Student: The target is nucleolar protein 10, or possibly one domain of it: MQVSSLNEVKIYSLSAGRSLPEWLSDRKKRALQKKDVDIRRRIELIQDFEMPTVSTKIKVSRDGQYIMAVGTYKPRIRCYDTYQLSQKFERCLDSEVVTFEILSDDYSKIVFLQCDRYVEFHSQHGHYYRTRIPKFGRDFSYHYPSCDLYFVGASSEVYRLNLEQGRFLNSLQTDASENNVCDINPVHYLFATGTAEGKVECWDPRTRNRVGLLDCALSSVTADTEVDCLPSISALKFDGALNMAVGTSTGQVLLYDLRSSNPLIVKDHQYGLPIKSIQFQHQLDLIISADSRIIKMWNKDTGKIFTSMEPEYDINDVCLYPNSGMLPVFMSYLIQKGKKRTLSFPDKSEHTF

The starting design is an 87-residue minibinder: GFSLDDILRLIRDDDYDYNEEAVDYDDLDEEEQERQRRPMRAFVRHLRNDPSWRFGRELRRYLRDFDDDDEDDLERLLDQFRPFRFR

The predicted pose of the binder on its target:
Amino acid sequence: MQVSSLNEVKIYSLSAGRSLPEWLSDRKKRALQKKDVDIRRRIELIQDFEMPTVSTKIKVSRDGQYIMAVGTYKPRIRCYDTYQLSQKFERCLDSEVVTFEILSDDYSKIVFLQCDRYVEFHSQHGHYYRTRIPKFGRDFSYHYPSCDLYFVGASSEVYRLNLEQGRFLNSLQTDASENNVCDINPVHYLFATGTAEGKVECWDPRTRNRVGLLDCALSSVTADTEVDCLPSISALKFDGALNMAVGTSTGQVLLYDLRSSNPLIVKDHQYGLPIKSIQFQHQLDLIISADSRIIKMWNKDTGKIFTSMEPEYDINDVCLYPNSGMLPVFMSYLIQKGKKRTLSFPDKSEHTF
Amino acid sequence: GFSLDDILRLIRDDDYDYNEEAVDYDDLDEEEQERQRRPMRAFVRHLRNDPSWRFGRELRRYLRDFDDDDEDDLERLLDQFRPFRFR
């Protein structure tokens, strides 16, 4: 791994490693001592993927044991066991996956939103059920209190599927022409959708009323940049009860406190590329934002860049390992000719990573 | 924007009444509707018993009797909801 500095920001060049056998009973023994290069080269490799027109997604289960990735060219889901550093299973899917969510702590309840409007449910043994939404979907979220899935996509409507009844409920009619991303707050379950018009609408699922509106496109344009077109919302993530980060199609990340309509911080990735992912690393109070070329890690409170990574290949997705005092960053790369890798940074256990 | 009192109301009101009318986008007949309902109900049953989904419920019970007059204590409590680093 190479490190360079530009304007006091460290830029990490990522390198591929190889998988380790799972015979190590004391994984901490590996973390304790062994030297830099051999350990860095033992990054788990996800098999090569060929990417058609749909983005590859990767997620880590909440128990931290399983890494799940979707691929293309024969749509499939692969599950890797992080304790054994081995592939646990691979399942073929009926169509390409737009996104998925792991609803259980492990891999036993997964929901796939597919590019042909189907929503496919997997249990522990694989395909369990599927249904279809009225318009092409782009994102979805699970509302735990009501057991509802909220789907957004190429429609002004947000479709709601009640899993307990197995039926669709009345949709939410947004003011947007289309909705790109959504999220549900983990504390108070407010529903937020990021629109094609560069706004975020906040909805109360209990009353089915819109209770908030943020004009993120306006805030991103007036801050400090000339853009050729109005940005749309490309990423959206709540952090705790009060905060939300919003990514634009023109490369800005806006951090909001829900108590204010003005962003706390506006960060620009500088490449003009859509923000694909926003993650919160709570141990270091960092926001991790990614577009297809760069991952930026910056302090949530000050906005100062902590570090950045510019990998050799395009970034398709980033996720964080949820239960570690360490911060492996898992990334998927798109490589033409079917080579894609998920990398993690093994970090020193007592360090800021 | 939302006030802290607005956030408390979002947390405290946990009565979800599911008497909404169903919408059938695909004109499913009665047999197809039942085939959909049965597996979905079984799918959800395990999720309702999953301890990781109970976290918000426990916080909601703790906050139910919280005194609204103390906004600084409420904000401090909501910040404790961030599991890693506290500011």
């Amino acid at each position: 791994m190479q490190v360079s500095s530009l304007n006091e920001v460290k830029i990490y060049s990522l390198s591929a490693g190889r998988s380790l056998p799972e015979w190590l009973s004391d994984r901490k023994k590996r973390a304790l001592q062994k030297k830099d290069v051999d350990i860095r080269r033992r990054i788990e490799l996800i098999q090569d993927f060929e990417m058609p027109t749909v983005s590859t997604k990767i997620k880590v289960s909440r128990d931290g044991q399983y890494i799940m990735a979707v691929g293309t060219y024969k749509p499939r889901i692969r599950c890797y066991d992080t304790y054994q550093l081995s592939q646990k299973f691979e399942r073929c899917l009926d169509s390409e996956v737009v996104t998925f969510e792991i609803l259980s702590d492990d891999y036993s309840k997964i929901v796939f939103l597919q590019c042909d409007r189907y929503v496919e449910f997997h249990s522990q043994h694989g395909h369990y059920y599927r249904t279809r939404i009225p318009k092409f979907g782009r994102d979805f979220s699970y509302h735990y209190p009501s057991c509802d899935l909220y789907f957004v996509g190429a429609s002004s409507e947000v479709y709601r599927l009640n899993l307990e009844q197995g039926r669709f409920l009345n949709s939410l009619q947004t003011d947007a022409s289309e909705n790109n991303v959504c999220d549900i707050n983990p504390v108070h379950y407010l529903f937020a959708t990021g629109t094609a018009e560069g706004k975020v609408e906040c909805w109360d699922p209990r009353t089915r009323n819109r209770v908030g509106l943020l004009d993120c496109a306006l805030s991103s344009v007036t801050a400090d940049t000339e853009v050729d077109c109005l940005p749309s919302i490309s990423a959206l993530k709540f952090d705790g009860a009060l905060n939300m980060a919003v990514g634009t199609s023109t490369g800005q990340v806006l951090l909001y406190d829900l108590r204010s309509s003005n962003p706390l911080i506006v960060k620009d990735h500088q490449y003009g590329l859509p923000i694909k992912s926003i993650q919160f690393q709570h141990q270091l109070d960092l926001i991790i934002s990614a577009d297809s070329r760069i991952i930026k890690m910056w302090n949530k409170d000050t906005g100062k860049i902590f570090t950045s990574m510019e990998p050799e290949y395009d970034i398709n997705d980033v996720c964080l390992y949820p239960n570690s005092g360490m911060l492996p960053v898992f990334m998927s790369y798109l490589i033409q000719k079917g080579k894609k890798r998920t990398l993690s940074f093994p970090d020193k256990s007592e360090h800021t990573f | 924007g939302f006030s802290l009192d607005d956030i408390l109301r979002l947390i405290r009101d946990d009565d979800y009444d599911y008497n909404e009318e169903a919408v059938d986008y695909d004109d499913l007949d009665e047999e197809e509707q039942e085939r959909q309902r049965r597996p979905m109900r079984a799918f959800v049953r395990h999720l309702r018993n999953d301890p990781s989904w109970r976290f918000g419920r426990e916080l909601r019970r703790y906050l139910r009797d919280f005194d609204d007059d103390d906004e600084d204590d409420l904000e401090r409590l909501l910040d404790q909801f961030r599991p890693f680093r506290f500011r």

Where do they meet?

Tutor: Along a broad surface of target strands and loops. The binder's first helix lies by target H188, a long acidic loop passes target R160 and R208, and the second helix covers target F121, Y129 and L163. Every structure and binding effect here is computed rather than measured.

Student: Take binder substitutions H46→F and L78→A together. Is predicted binding up, down or flat?

Tutor: Sharply down, with no reliable pose. Originally, loop residue H46 rests against target K109, and L78, in the fourth helix, against target A241. Phenylalanine removes polarity and alanine removes bulk; either could be responsible.

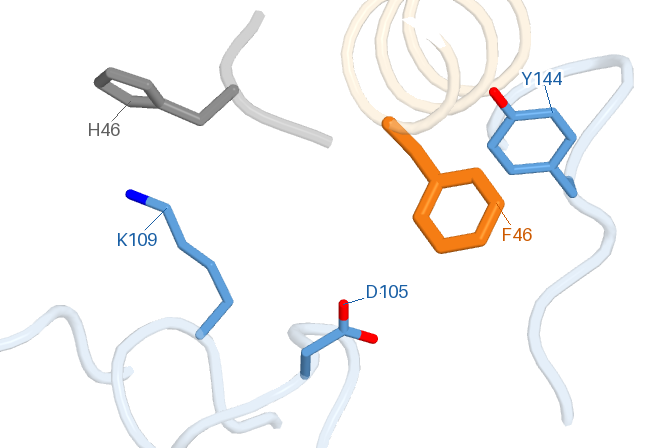
H46→F (old side chain gray, new orange) is laid onto the earlier pose near target D105, K109 and Y144 (blue). Throughout, dashed lines are the polar contacts of just the one model drawn; a bond that most other predictions lack is treated as absent in the text.

Student: Do R48→F and D50→R favour or disfavour binding?

Tutor: They disfavour it in the prediction, and the pose becomes uncertain. In the baseline, the best design so far, these loop residues form salt bridges: R48 with target E164, D50 with target R62. The new side chains can make neither, which may explain the decline.

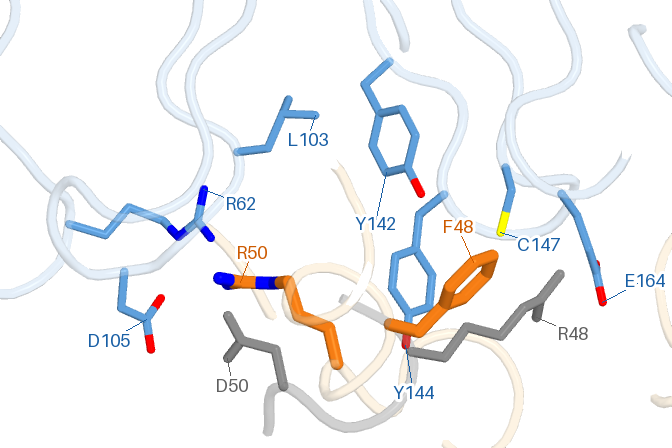
R48→F and D50→R are laid onto the earlier pose near target R62, D105, C147 and E164.

Student: Were the binder to carry W53→Y, how would it fare?

Tutor: Likely better, so this becomes the baseline. In the third helix, tryptophan lies against target R62 and Y144. Tyrosine keeps the Y144 contact, adds target Y142, and hydrogen-bonds to target R62 and the backbone of L103. A smaller ring with a hydroxyl seems to suit this partly polar spot.

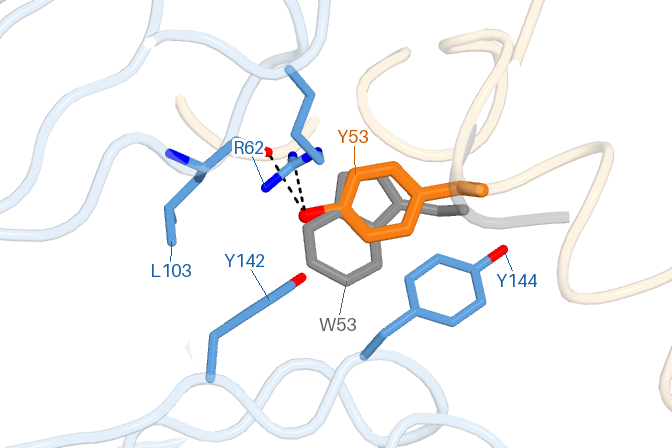
W53→Y is shown with target R62, L103, Y142 and Y144.

Student: Which way does binding move with M40→Q, L78→V and P83→Y?

Tutor: Far down, by prediction, leaving no trustworthy pose. M40, in the second helix, sits among target Y129, L161 and L163, a greasy patch where a polar amide may be costly. But L78 against target A241 and L242, and P83 against target P186, change too, so the blame is unassigned.

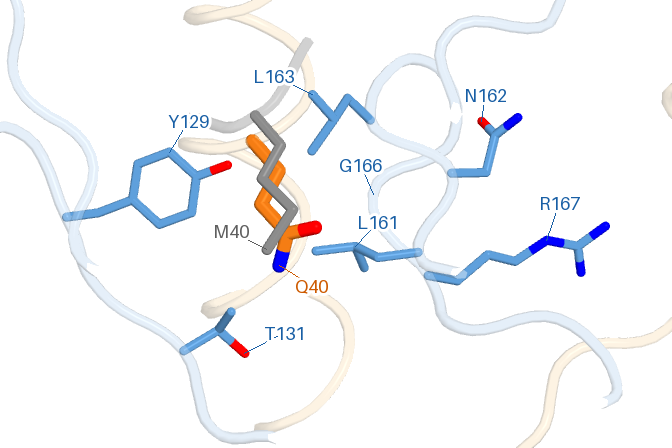
M40→Q is shown with target Y129, T131, L161 and L163.

Student: Does F86→L help or hinder?

Tutor: Neither, in the model, so it is not kept. Both side chains, near the binder's end, lack a lasting target contact, which fits the indifference.

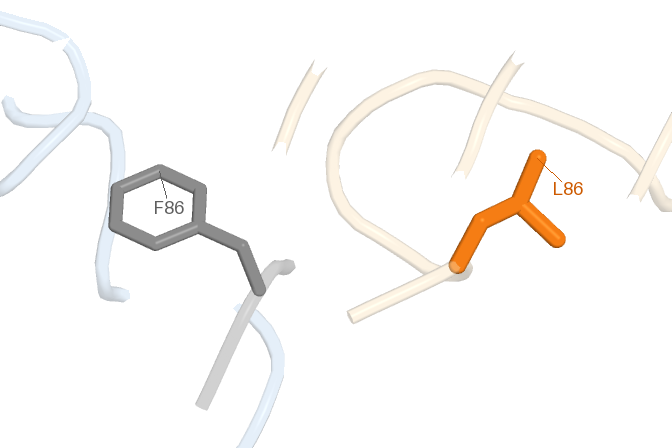
F86→L is shown with the old binder laid onto the new pose and no target residue close enough to draw.

Student: How would E20→K, Q36→M and L47→I compare with the baseline?

Tutor: Likely much worse, with no dependable placement. Binder E20 forms salt bridges with target R160 and R208, which should repel lysine. Q36 leans on target Y129, while L47 nestles against target L103, K109 and Y142, where isoleucine's branching may fit poorly. The charge reversal is a suspect, but is not isolated.

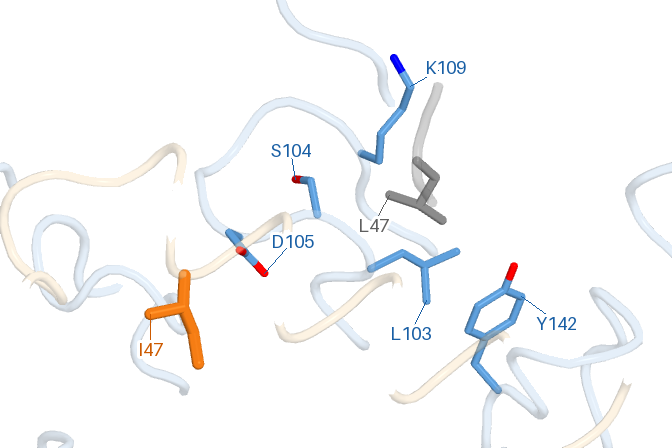
L47→I is laid onto the earlier pose near target L103, S104, K109 and Y142.

Student: Up, down or flat after L4→D, L10→V and E21→K?

Tutor: Steeply down in the prediction, and the pose is unresolved. In the first helix, L4 touches target R259, and L10 reaches target H188, L190 and D204, perhaps too far for valine. E21 only grazes the target around R167, though lysine would make its loop less acidic beside several target arginines.

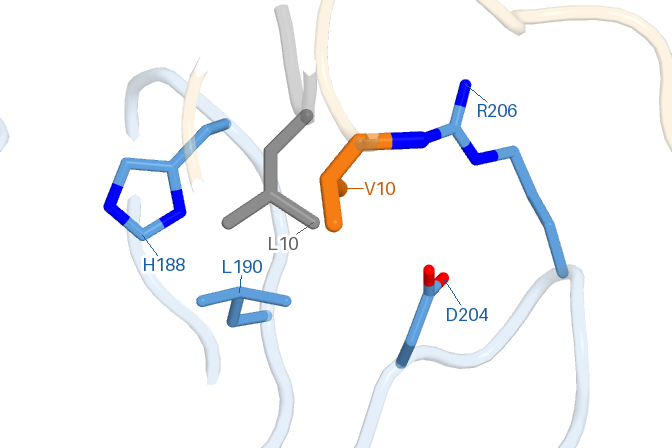
L10→V is shown with target H188, L190, D204 and R206.

Student: Do I7→V, E20→Y and F84→T favour binding?

Tutor: They strongly disfavour it as modelled, and no convincing complex emerges. Binder I7, against target H188, shrinks, as does F84, against target N323. Tyrosine also removes the charge that pairs E20 with target R160 and R208. Both variants lacking that acid do badly, though each carries other substitutions.

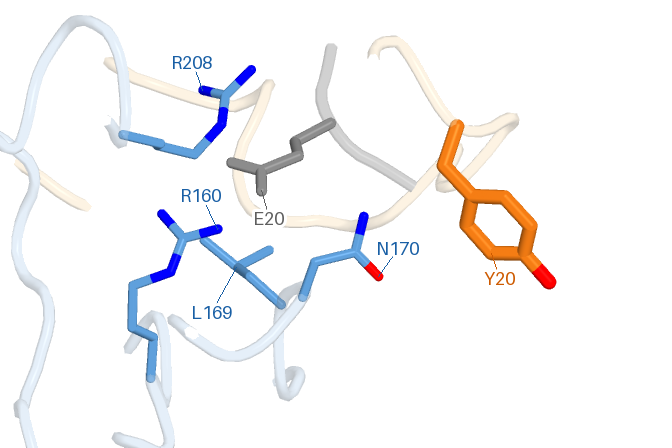
E20→Y is laid onto the earlier pose near target R160, L169, N170 and R208.

Student: How would a binder with P39→A and M40→L fare?

Tutor: Likely better, and both join the baseline. Alanine keeps proline's contacts with target Y128 and Y129, including a backbone hydrogen bond to Y128. Leucine retains most of methionine's neighbours, trading target T131 for F121. Alanine generally suits helices, and leucine suits a hydrophobic patch, but their contributions cannot be separated.

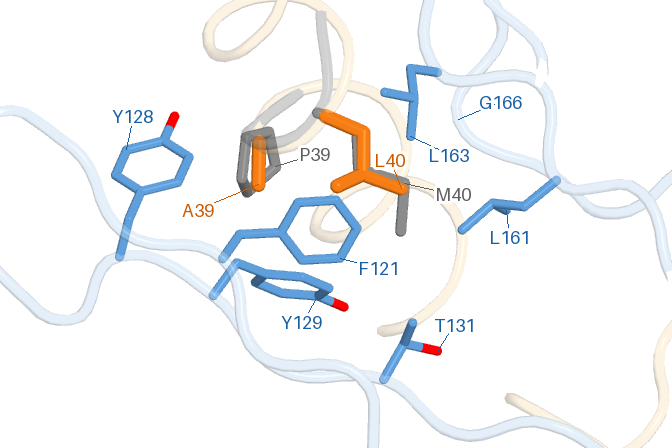
P39→A and M40→L are shown with target F121, Y128, Y129, L161 and L163.

Student: What direction does binding take after L4→K?

Tutor: Predicted binding is flat, so leucine stays. It touches target R259, whereas lysine finds no stable partner. That contact appears dispensable, although this does not show that the earlier aspartate is harmless.

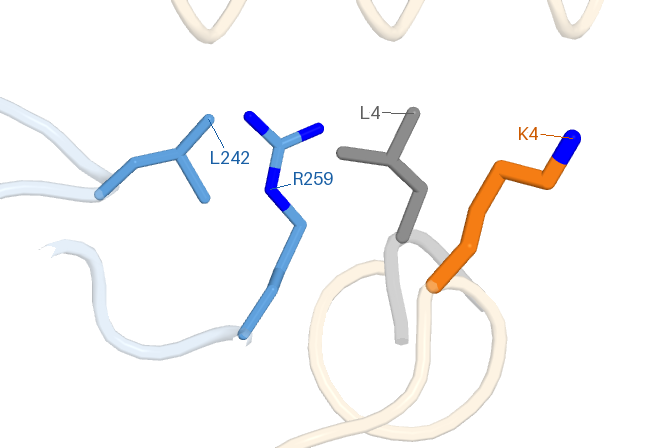
L4→K is shown with target L242 and R259.

Student: Are I7→L, E32→L and F43→L favourable or unfavourable?

Tutor: Strongly unfavourable in the prediction, with no credible pose. Binder F43 spreads its ring against target K109, V111, F121, H122 and Y128, a space leucine may underfill. I7 contacts target H188 and E32 merely brushes target Y129. I suspect position 43, but the variant does not single it out.

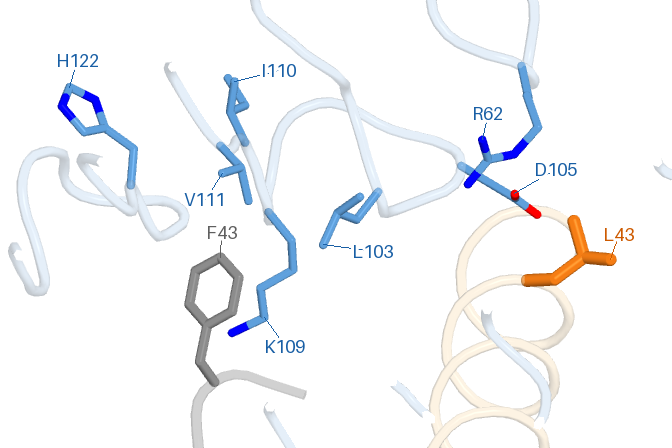
F43→L is laid onto the earlier pose near target K109, I110, V111 and H122.

Student: With Y25→S and R60→K, where would the binder stand?

Tutor: Likely below the baseline. Y25, in the long loop, lies against target P134, Y159 and F168, and R60, in the third helix, against target Y189. Neither replacement holds a contact, and binder D26 loses its salt bridge with target R132. The flat ring and guanidinium group probably cover these aromatic surfaces better.

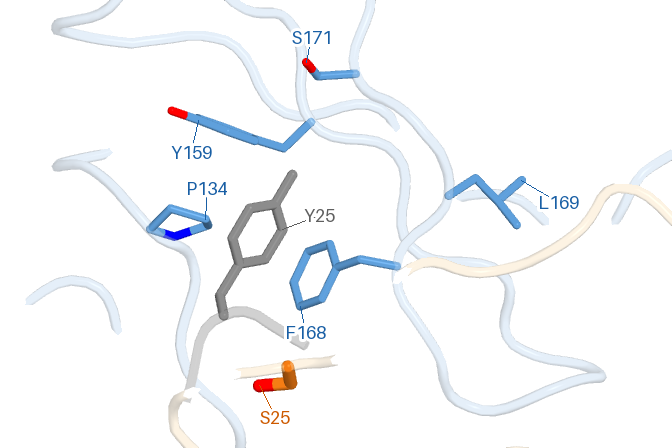
Y25→S is shown with target P134, Y159 and F168.

Student: Up, down or flat with E32→D, E75→Q and R82→E?

Tutor: Flat, as computed, so none is kept. Position 32 loses its faint touch on target Y129. Position 75 exchanges a salt bridge with target R259 for a hydrogen bond. Position 82 gives up a salt bridge with target D239 but sheds a like charge near target K300. These effects may be small or may cancel.

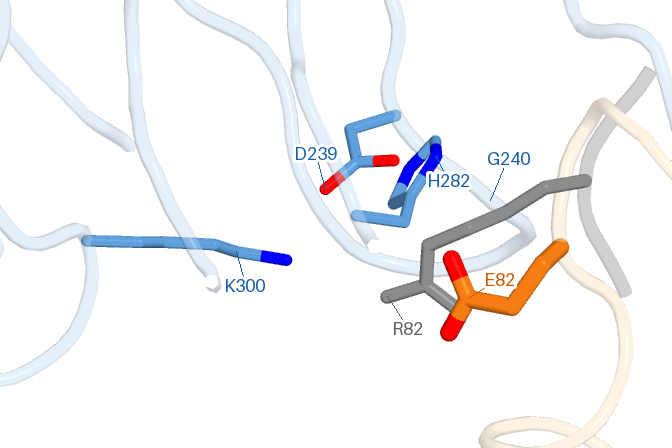
R82→E is shown with target D239, G240, H282 and K300.

Student: Do D15→N, E20→D and A42→G favour or disfavour binding?

Tutor: They favour it in the prediction, and all enter the baseline. Binder D20 preserves the salt bridges with target R160 and R208, so a shorter acid serves. Position 15 goes from no contact to skimming target R206, while 42 stays marginal near target K109 and Y128. Binder R48 gains a hydrogen bond to the backbone of target Y144, yet Y53 loses its hydrogen bonds, so those seem inessential. The contacts do not clearly explain the gain.

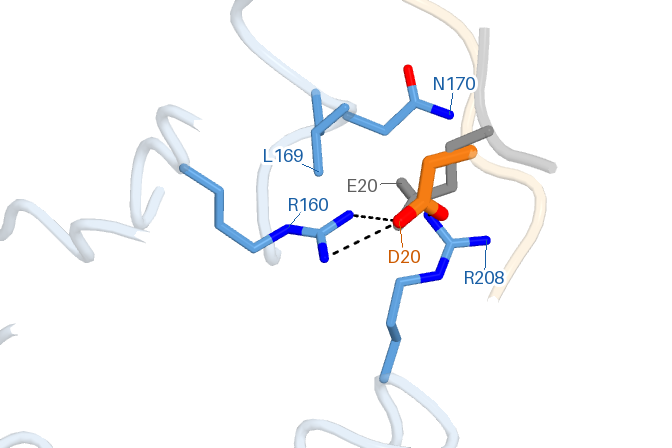
E20→D is shown with target R160, L169, N170 and R208.

Student: Were the binder to carry R9→D and S52→L, how would it do?

Tutor: Likely worse. S52, in the third helix, hydrogen-bonds to target R62 and D105; leucine instead just presses against target R62 and Y144. Position 9, previously free, gains a backbone hydrogen bond to target R206. Losing serine's polar bonds is a plausible cause, though unproven in this pair.

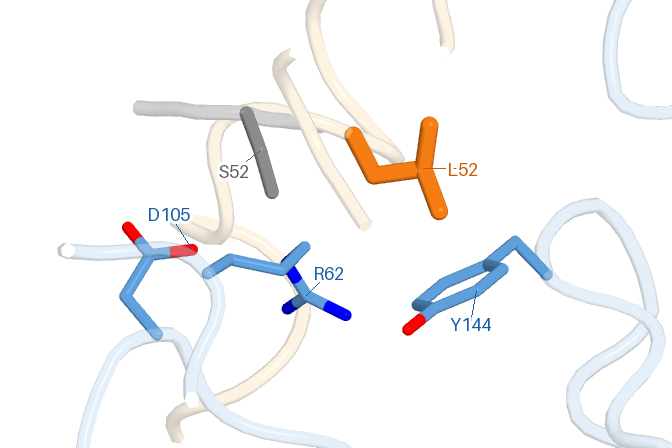
S52→L is shown with target R62, D105 and Y144.

Student: Which design comes out best overall?

Tutor: The one carrying D15→N, E20→D, P39→A, M40→L, A42→G and W53→Y. It is predicted to bind far better than the start, with a confidently modelled interface: GFSLDDILRLIRDDNYDYNDEAVDYDDLDEEEQERQRRALRGFVRHLRNDPSYRFGRELRRYLRDFDDDDEDDLERLLDQFRPFRFR

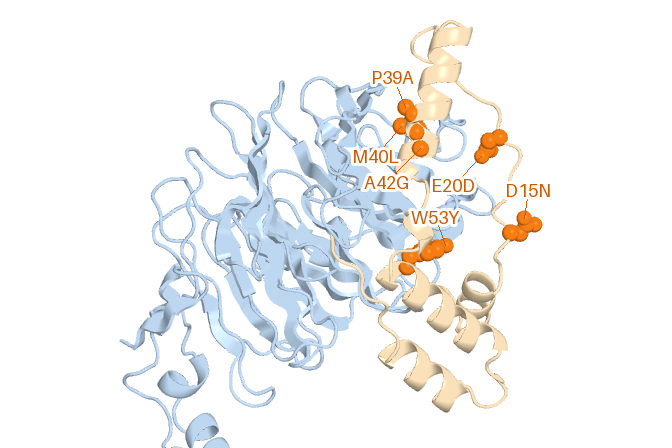
The final complex shows the target in pale blue, the binder in pale orange and the side chains that differ from the start as orange spheres.

Student: What does this target want from a binder?

Tutor: The predictions favour a hydrophobic face on the second helix and following loop: leucine at binder position 40 against target F121, Y129 and L163, phenylalanine at 43, and leucine at 47. They favour an acid at 20 between target R160 and R208, an aromatic ring at 25 against target Y159 and F168, a small hydrogen-bonding residue at 52, and tyrosine at 53 beside target Y144. Binder I7 and L10 cover target H188, while positions 4 and 86 look tolerant.

They argue against removing the acid at 20, making 40 polar, shrinking 10, 25, 43 or 78, and making 52 greasy. Those warnings all come from combined substitutions, so they are less certain than the predicted benefit of tyrosine at 53.